# Fitting a minibinder to a histidine phosphatase family protein

An arginine projects from one of the helices at this site on a bacterial histidine phosphatase family protein, with acidic and small hydrophobic side chains around it. The binder is a helical miniprotein of 92 residues. All structures and outcomes here are a model's predictions, plausible but untested by experiment.

Target sequence: MADEQLLSRLLIVRHGESVAMAEGVVGGPKGCRGLTELGRVQAAALHDRFAAGGEPEVHIVYSSPLPRAHETTEIVLPALGAGSTRGNLDIHLHDDLEEMRLGPADGMTWEAAREHFGFIQPMDQPYTPVLEGGESRAGFRHRVAQALNDIAAAHPAKTVFLGCHGGISSAAMAMAFGIPPSHRGVGVVTAVTAITELELLEFNGRRLWQVRRFNDAAHLAAVESA

Starting binder sequence: SLVGRLPMLLAMLDNVEEDAKADLKKAKKDGDEEGIEDAKKRLKEIKEFKEKAEEDPDAITSEDIKKMFDIVIKYAYKAYKRKKKKKAEEEE

The binder initially meets the target through helices 1 and 3. On helix 1, R5 forms a salt bridge with target E74, while M8 and M12 lie against target E71. Helix 3 runs from target E74 and I75, past R40 and V41, to the target's C-terminus. Each design is compared with the parent, the best design up to that point.

## The middle of helix 3

Y77→F ranks lower than the parent. The binder's tyrosine rests against target V41 and A44, but with phenylalanine the model finds no reliable placement for the binder. Only a hydroxyl is removed, which suggests that this position, near target D48, favors a polar tip.

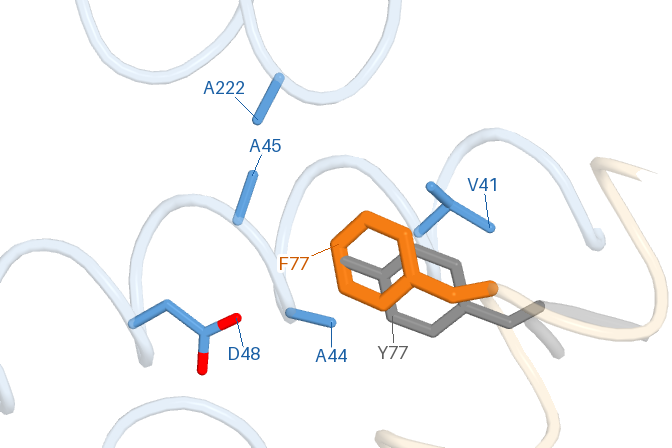
Y77→F near target V41, A44, A45 and D48, with the old side chain gray, the new one orange and target residues blue, as in all close-ups. Each close-up shows one of several predicted models, with close polar atoms joined by dashes; the text goes by what most predictions agree on, which may be fewer bonds.

A76→Y brings a large predicted loss. The binder's alanine touches target R40, and tyrosine leaves the docking uncertain. A ring probably needs more room than this spot offers.

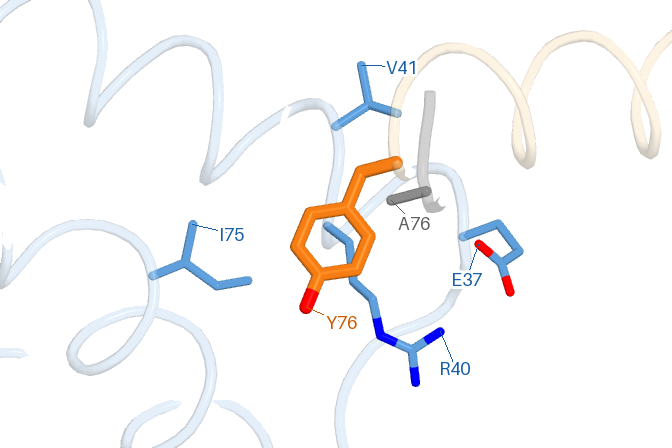
A76→Y with target E37, R40, V41 and I75.

Y77→R gives a predicted gain and becomes the parent. Arginine only grazes target V41, where tyrosine lay against both V41 and A44, so the contacts do not explain the gain. A positive tip may suit nearby target D48, consistent with the loss when the tip is nonpolar.

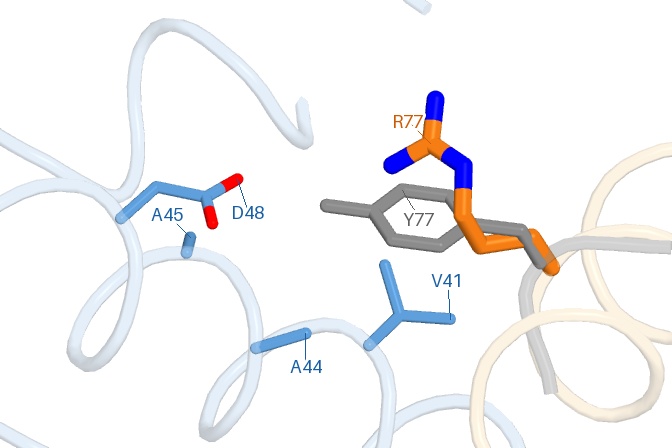
Y77→R with target V41, A44, A45 and D48.

P7→T + K66→A ranks lower. Neither binder position, in helices 1 and 3 respectively, touches the target consistently before or after. The contacts offer no reason, and the two edits cannot be judged separately.

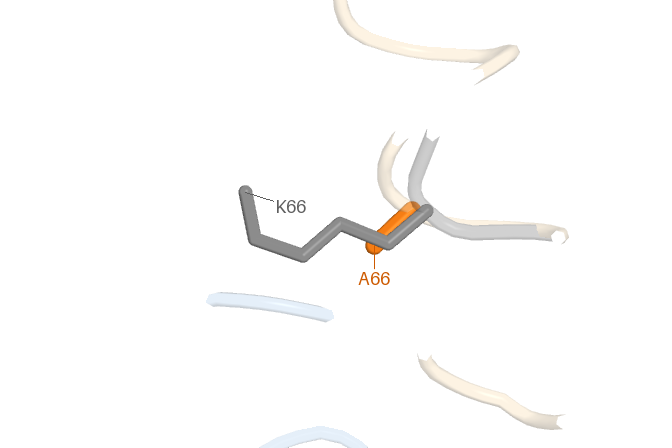
K66→A, with no target residue close enough to draw.

With A76→M, the predicted loss is large. The alanine's contact with target R40 gives way to a complex the model cannot place with confidence. Since a flexible chain fares as poorly as a ring, size is the likely problem.

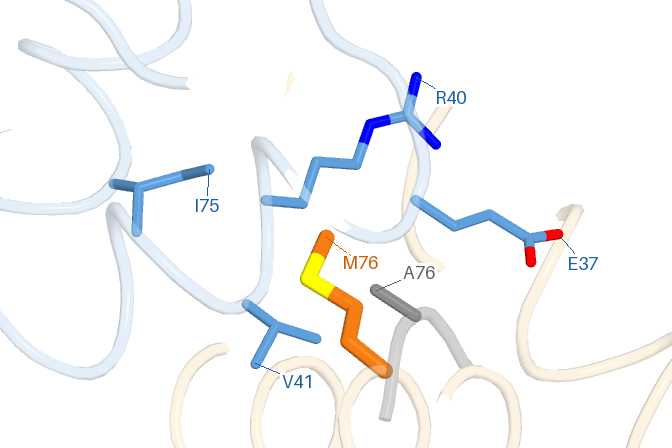
A76→M with target E37, R40, V41 and I75.

## Along the length of helix 3

F69→Y ranks higher and is carried forward with R77. Both rings lie against target E74 and I75. The hydroxyl may suit this partly acidic surface while the ring still covers the isoleucine, although no new hydrogen bond appears to support that reading.

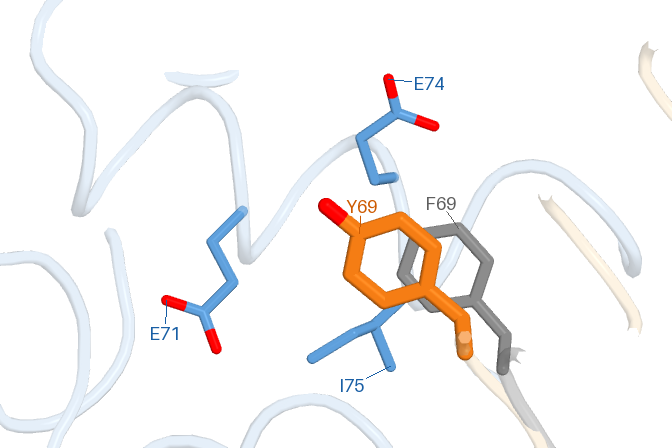
F69→Y with target E71, E74 and I75.

K84→L produces a predicted loss. Near the end of helix 3, the lysine donates hydrogen bonds to the backbone of target E224 and A226. Leucine has no side-chain donor and makes no lasting contact, which probably loosens this end. Binder I73 also loses touch with target R40.

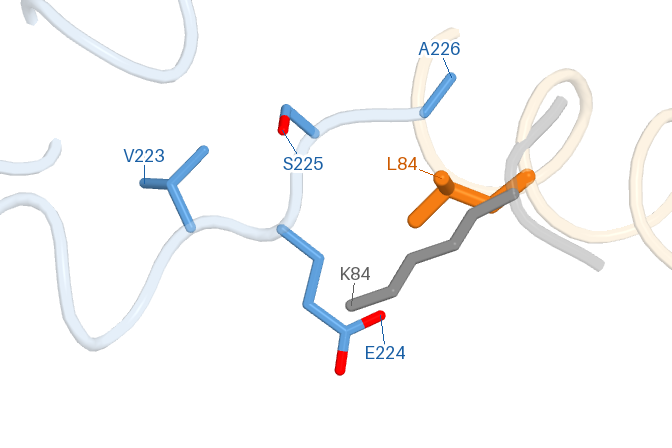
K84→L beside target V223, E224, S225 and A226.

Y80→L leaves the ranking essentially unchanged, and the parent stays. The binder's tyrosine covers target L38, V41 and V223. Leucine keeps L38 and V41 and trades V223 for E37, so an aromatic ring appears dispensable on this hydrophobic patch.

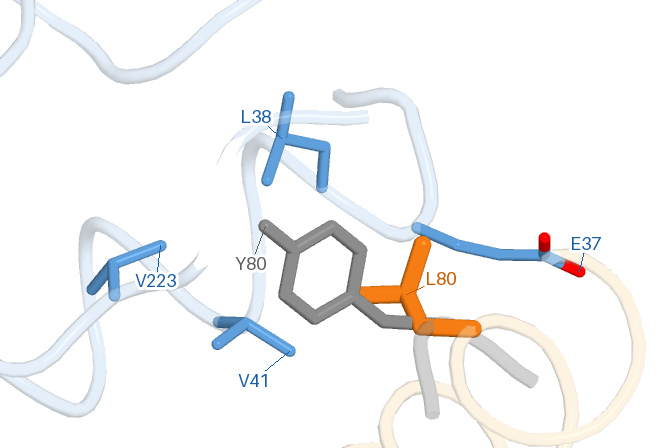
Y80→L with target E37, L38, V41 and V223.

Y80→W ranks lower. Tryptophan reaches the same target residues as tyrosine, but binder M12 and I73 lose target R40, and binder K66 loses target P78. The larger ring may disturb how the rest of the binder sits.

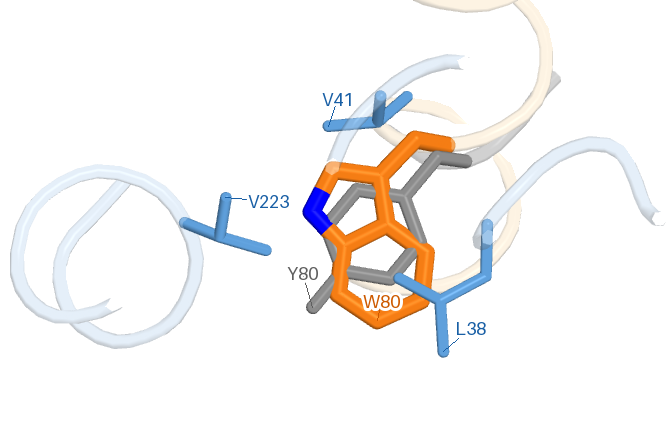
Y80→W with target L38, V41 and V223.

E89→K makes no appreciable difference and is not kept. Neither side chain engages the target from this position late in helix 3, which probably explains why reversing the charge matters so little.

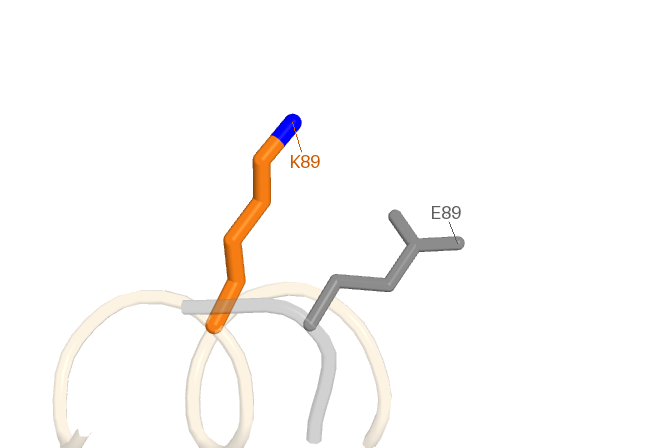
E89→K, with no target residue within drawing range.

I65→S causes a large predicted loss. Neither residue holds a contact with the target, yet the interface rearranges. Binder Y69 leaves target I75, hydrogen-bonds to E74 and touches P78, while binder R5 reaches target L77. Binder M12 and I73 both lose target R40. The isoleucine may support the binder's own helix packing, a job for which serine is too small and polar.

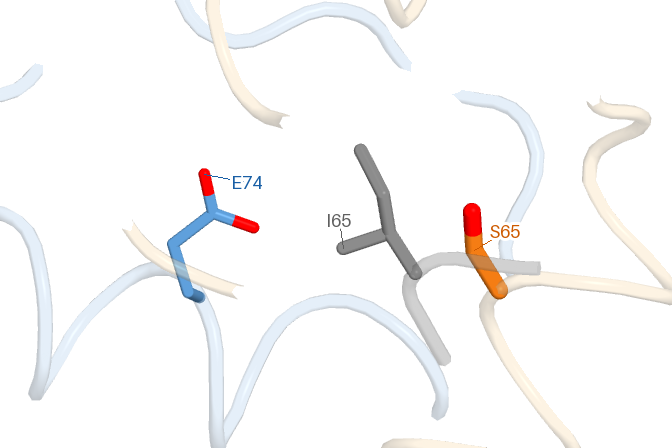
I65→S near target E74.

## Helix 1 and the surface around target E37 and R40

M12→H + I73→V ranks lower. The binder's methionine lies against target R40 and E71; histidine keeps these contacts and hydrogen-bonds to both residues. The shorter valine retains target A44 and I75 but no longer reaches R40, and binder S62 loses its hydrogen bond to target N88. Either edit could be responsible.

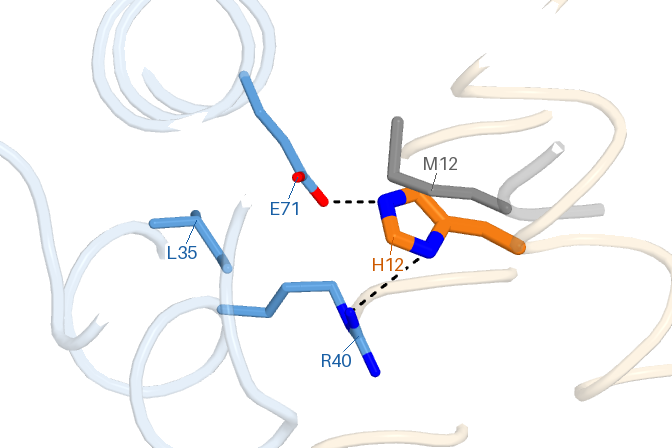
M12→H with target L35, R40 and E71.

D23→N + E92→Q yields a predicted gain, and both edits enter the parent. On helix 1, the aspartate had no regular partner, whereas asparagine hydrogen-bonds to target E37. The binder's last residue, 92, stays uninvolved. More of helix 1 now engages: N15 hydrogen-bonds to the backbone of target R33, V16 meets target R40, and D19 forms a salt bridge with that arginine. Binder S62, K66 and A76 give up target N88, P78 and R40, respectively. Removing a negative charge near E37 plausibly lets the helix approach, but neither edit is tested alone.

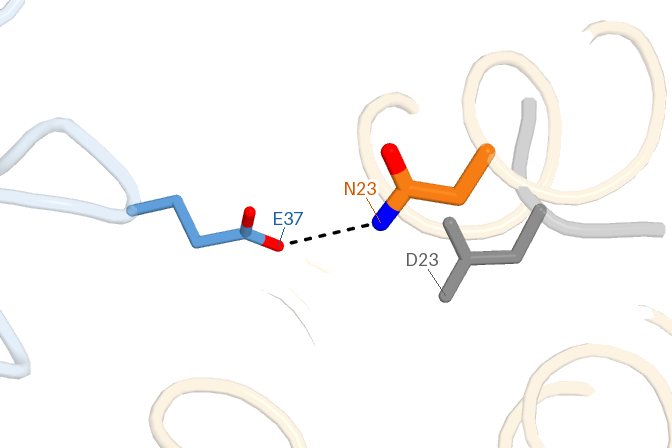
D23→N beside target E37, with the old binder laid onto the new pose.

K83→E ranks far lower. On helix 3, the lysine forms a salt bridge with target E37; glutamate makes no lasting contact and is likely repelled. The contacts of binder N15, V16 and D19 also disappear. Binder S62, A76 and A79 pick up target N88, R40 and E37, respectively, evidently without compensating.

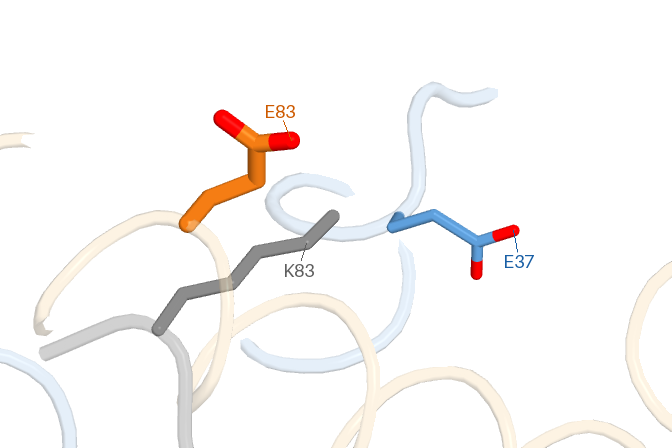
K83→E beside target E37.

For M12→H + Y80→L, the predicted loss is large. In this parent, M12 spans target R40, E71 and I75. Histidine hydrogen-bonds to R40 and E71 but leaves I75, and leucine keeps target L38 and V41 without V223. The binder shifts, gaining contacts through K66, Y69 and V72 while losing those of N15, V16 and D19. Leucine was neutral in an earlier parent, so suspicion falls on histidine.

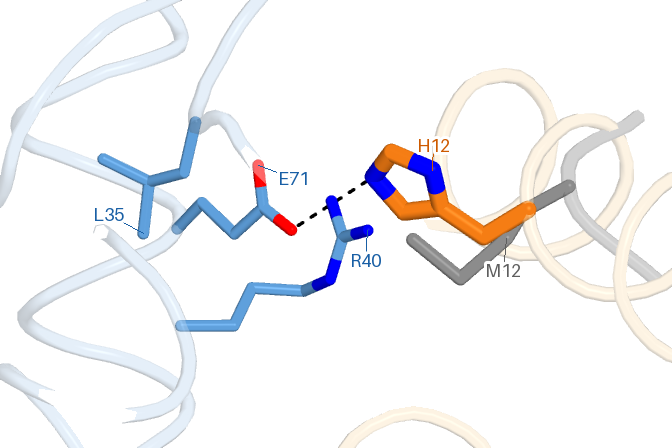
M12→H with target L35, R40 and E71, the old binder superimposed on the new pose.

M12→H alone also ranks far lower. Histidine touches and hydrogen-bonds to target E71 but loses R40 and I75. Binder N15, V16 and D19 again disengage, while K66 and A79 reach target P78 and E37. This edit is therefore sufficient for a large loss. Methionine's flexible, nonpolar chain probably fills the space better than a short polar ring, whatever hydrogen bonds the ring makes.

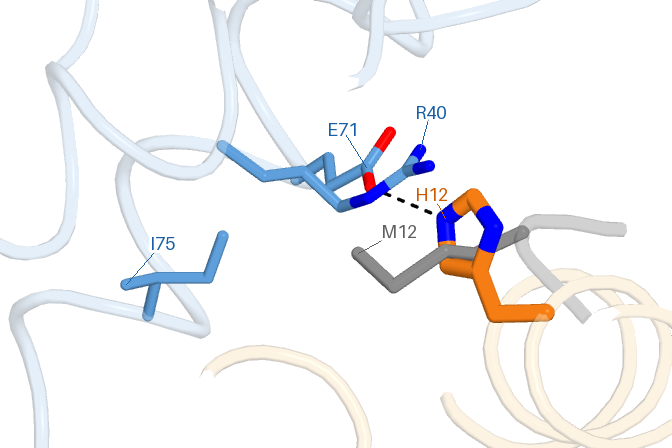
M12→H as a single edit, with target R40, E71 and I75.

M12→H + K44→E is a large predicted loss as well. Binder position 44, in helix 2, stays clear of the target with either charge. The contacts change just as with histidine alone, so the second edit offers no evident rescue.

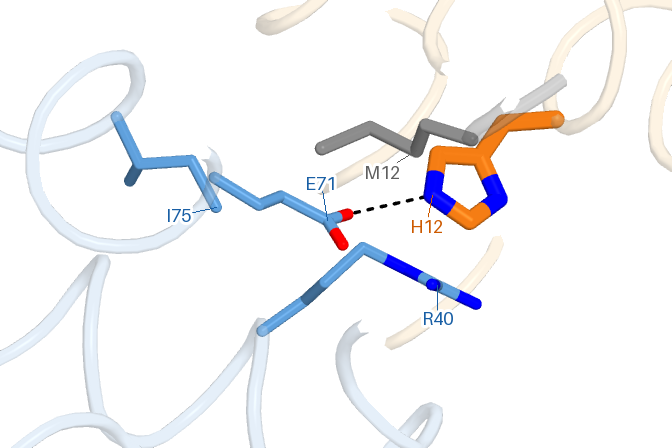
M12→H in the design with K44→E, shown with target R40, E71 and I75.

## The assembled interface

The best design carries D23→N + F69→Y + Y77→R + E92→Q. It ranks far higher than the start, and its interface is predicted with confidence.

Final binder sequence: SLVGRLPMLLAMLDNVEEDAKANLKKAKKDGDEEGIEDAKKRLKEIKEFKEKAEEDPDAITSEDIKKMYDIVIKYARKAYKRKKKKKAEEEQ

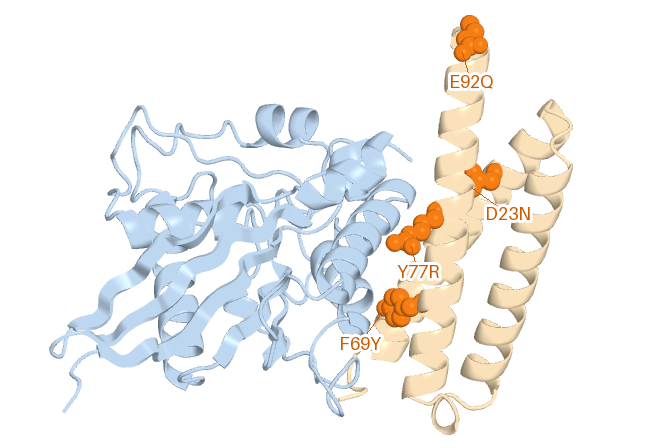
The final complex, with the target pale blue, the binder pale orange and side chains that differ from the start as orange spheres.

## What the target wants from a binder

The predictions favor nonpolar side chains around target R40 and I75, supplied by binder M12, V16 and I73. Tyrosine is preferred to phenylalanine at binder position 69, against target E74 and I75. Position 80 covers target L38 and V41 with tyrosine, or with leucine in the one parent where that edit is tested alone.

Around this center, they favor complementary charges and hydrogen-bond donors. Binder R5 pairs with target E74, K83 with target E37, and D19 with target R40. In the final model, binder R77 forms a salt bridge with target D48 and hydrogen-bonds to the backbone of A44. Binder K84 holds the backbone at the target's C-terminus, and neutral N23 bonds to target E37, though its benefit is seen only together with Q92.

The binder edits to avoid, by these predictions, are bulk at 76, tryptophan at 80, phenylalanine at 77, histidine at 12, a negative charge at 83 and leucine at 84. Serine at 65 is also strongly disfavored, showing that a residue can matter without touching the target.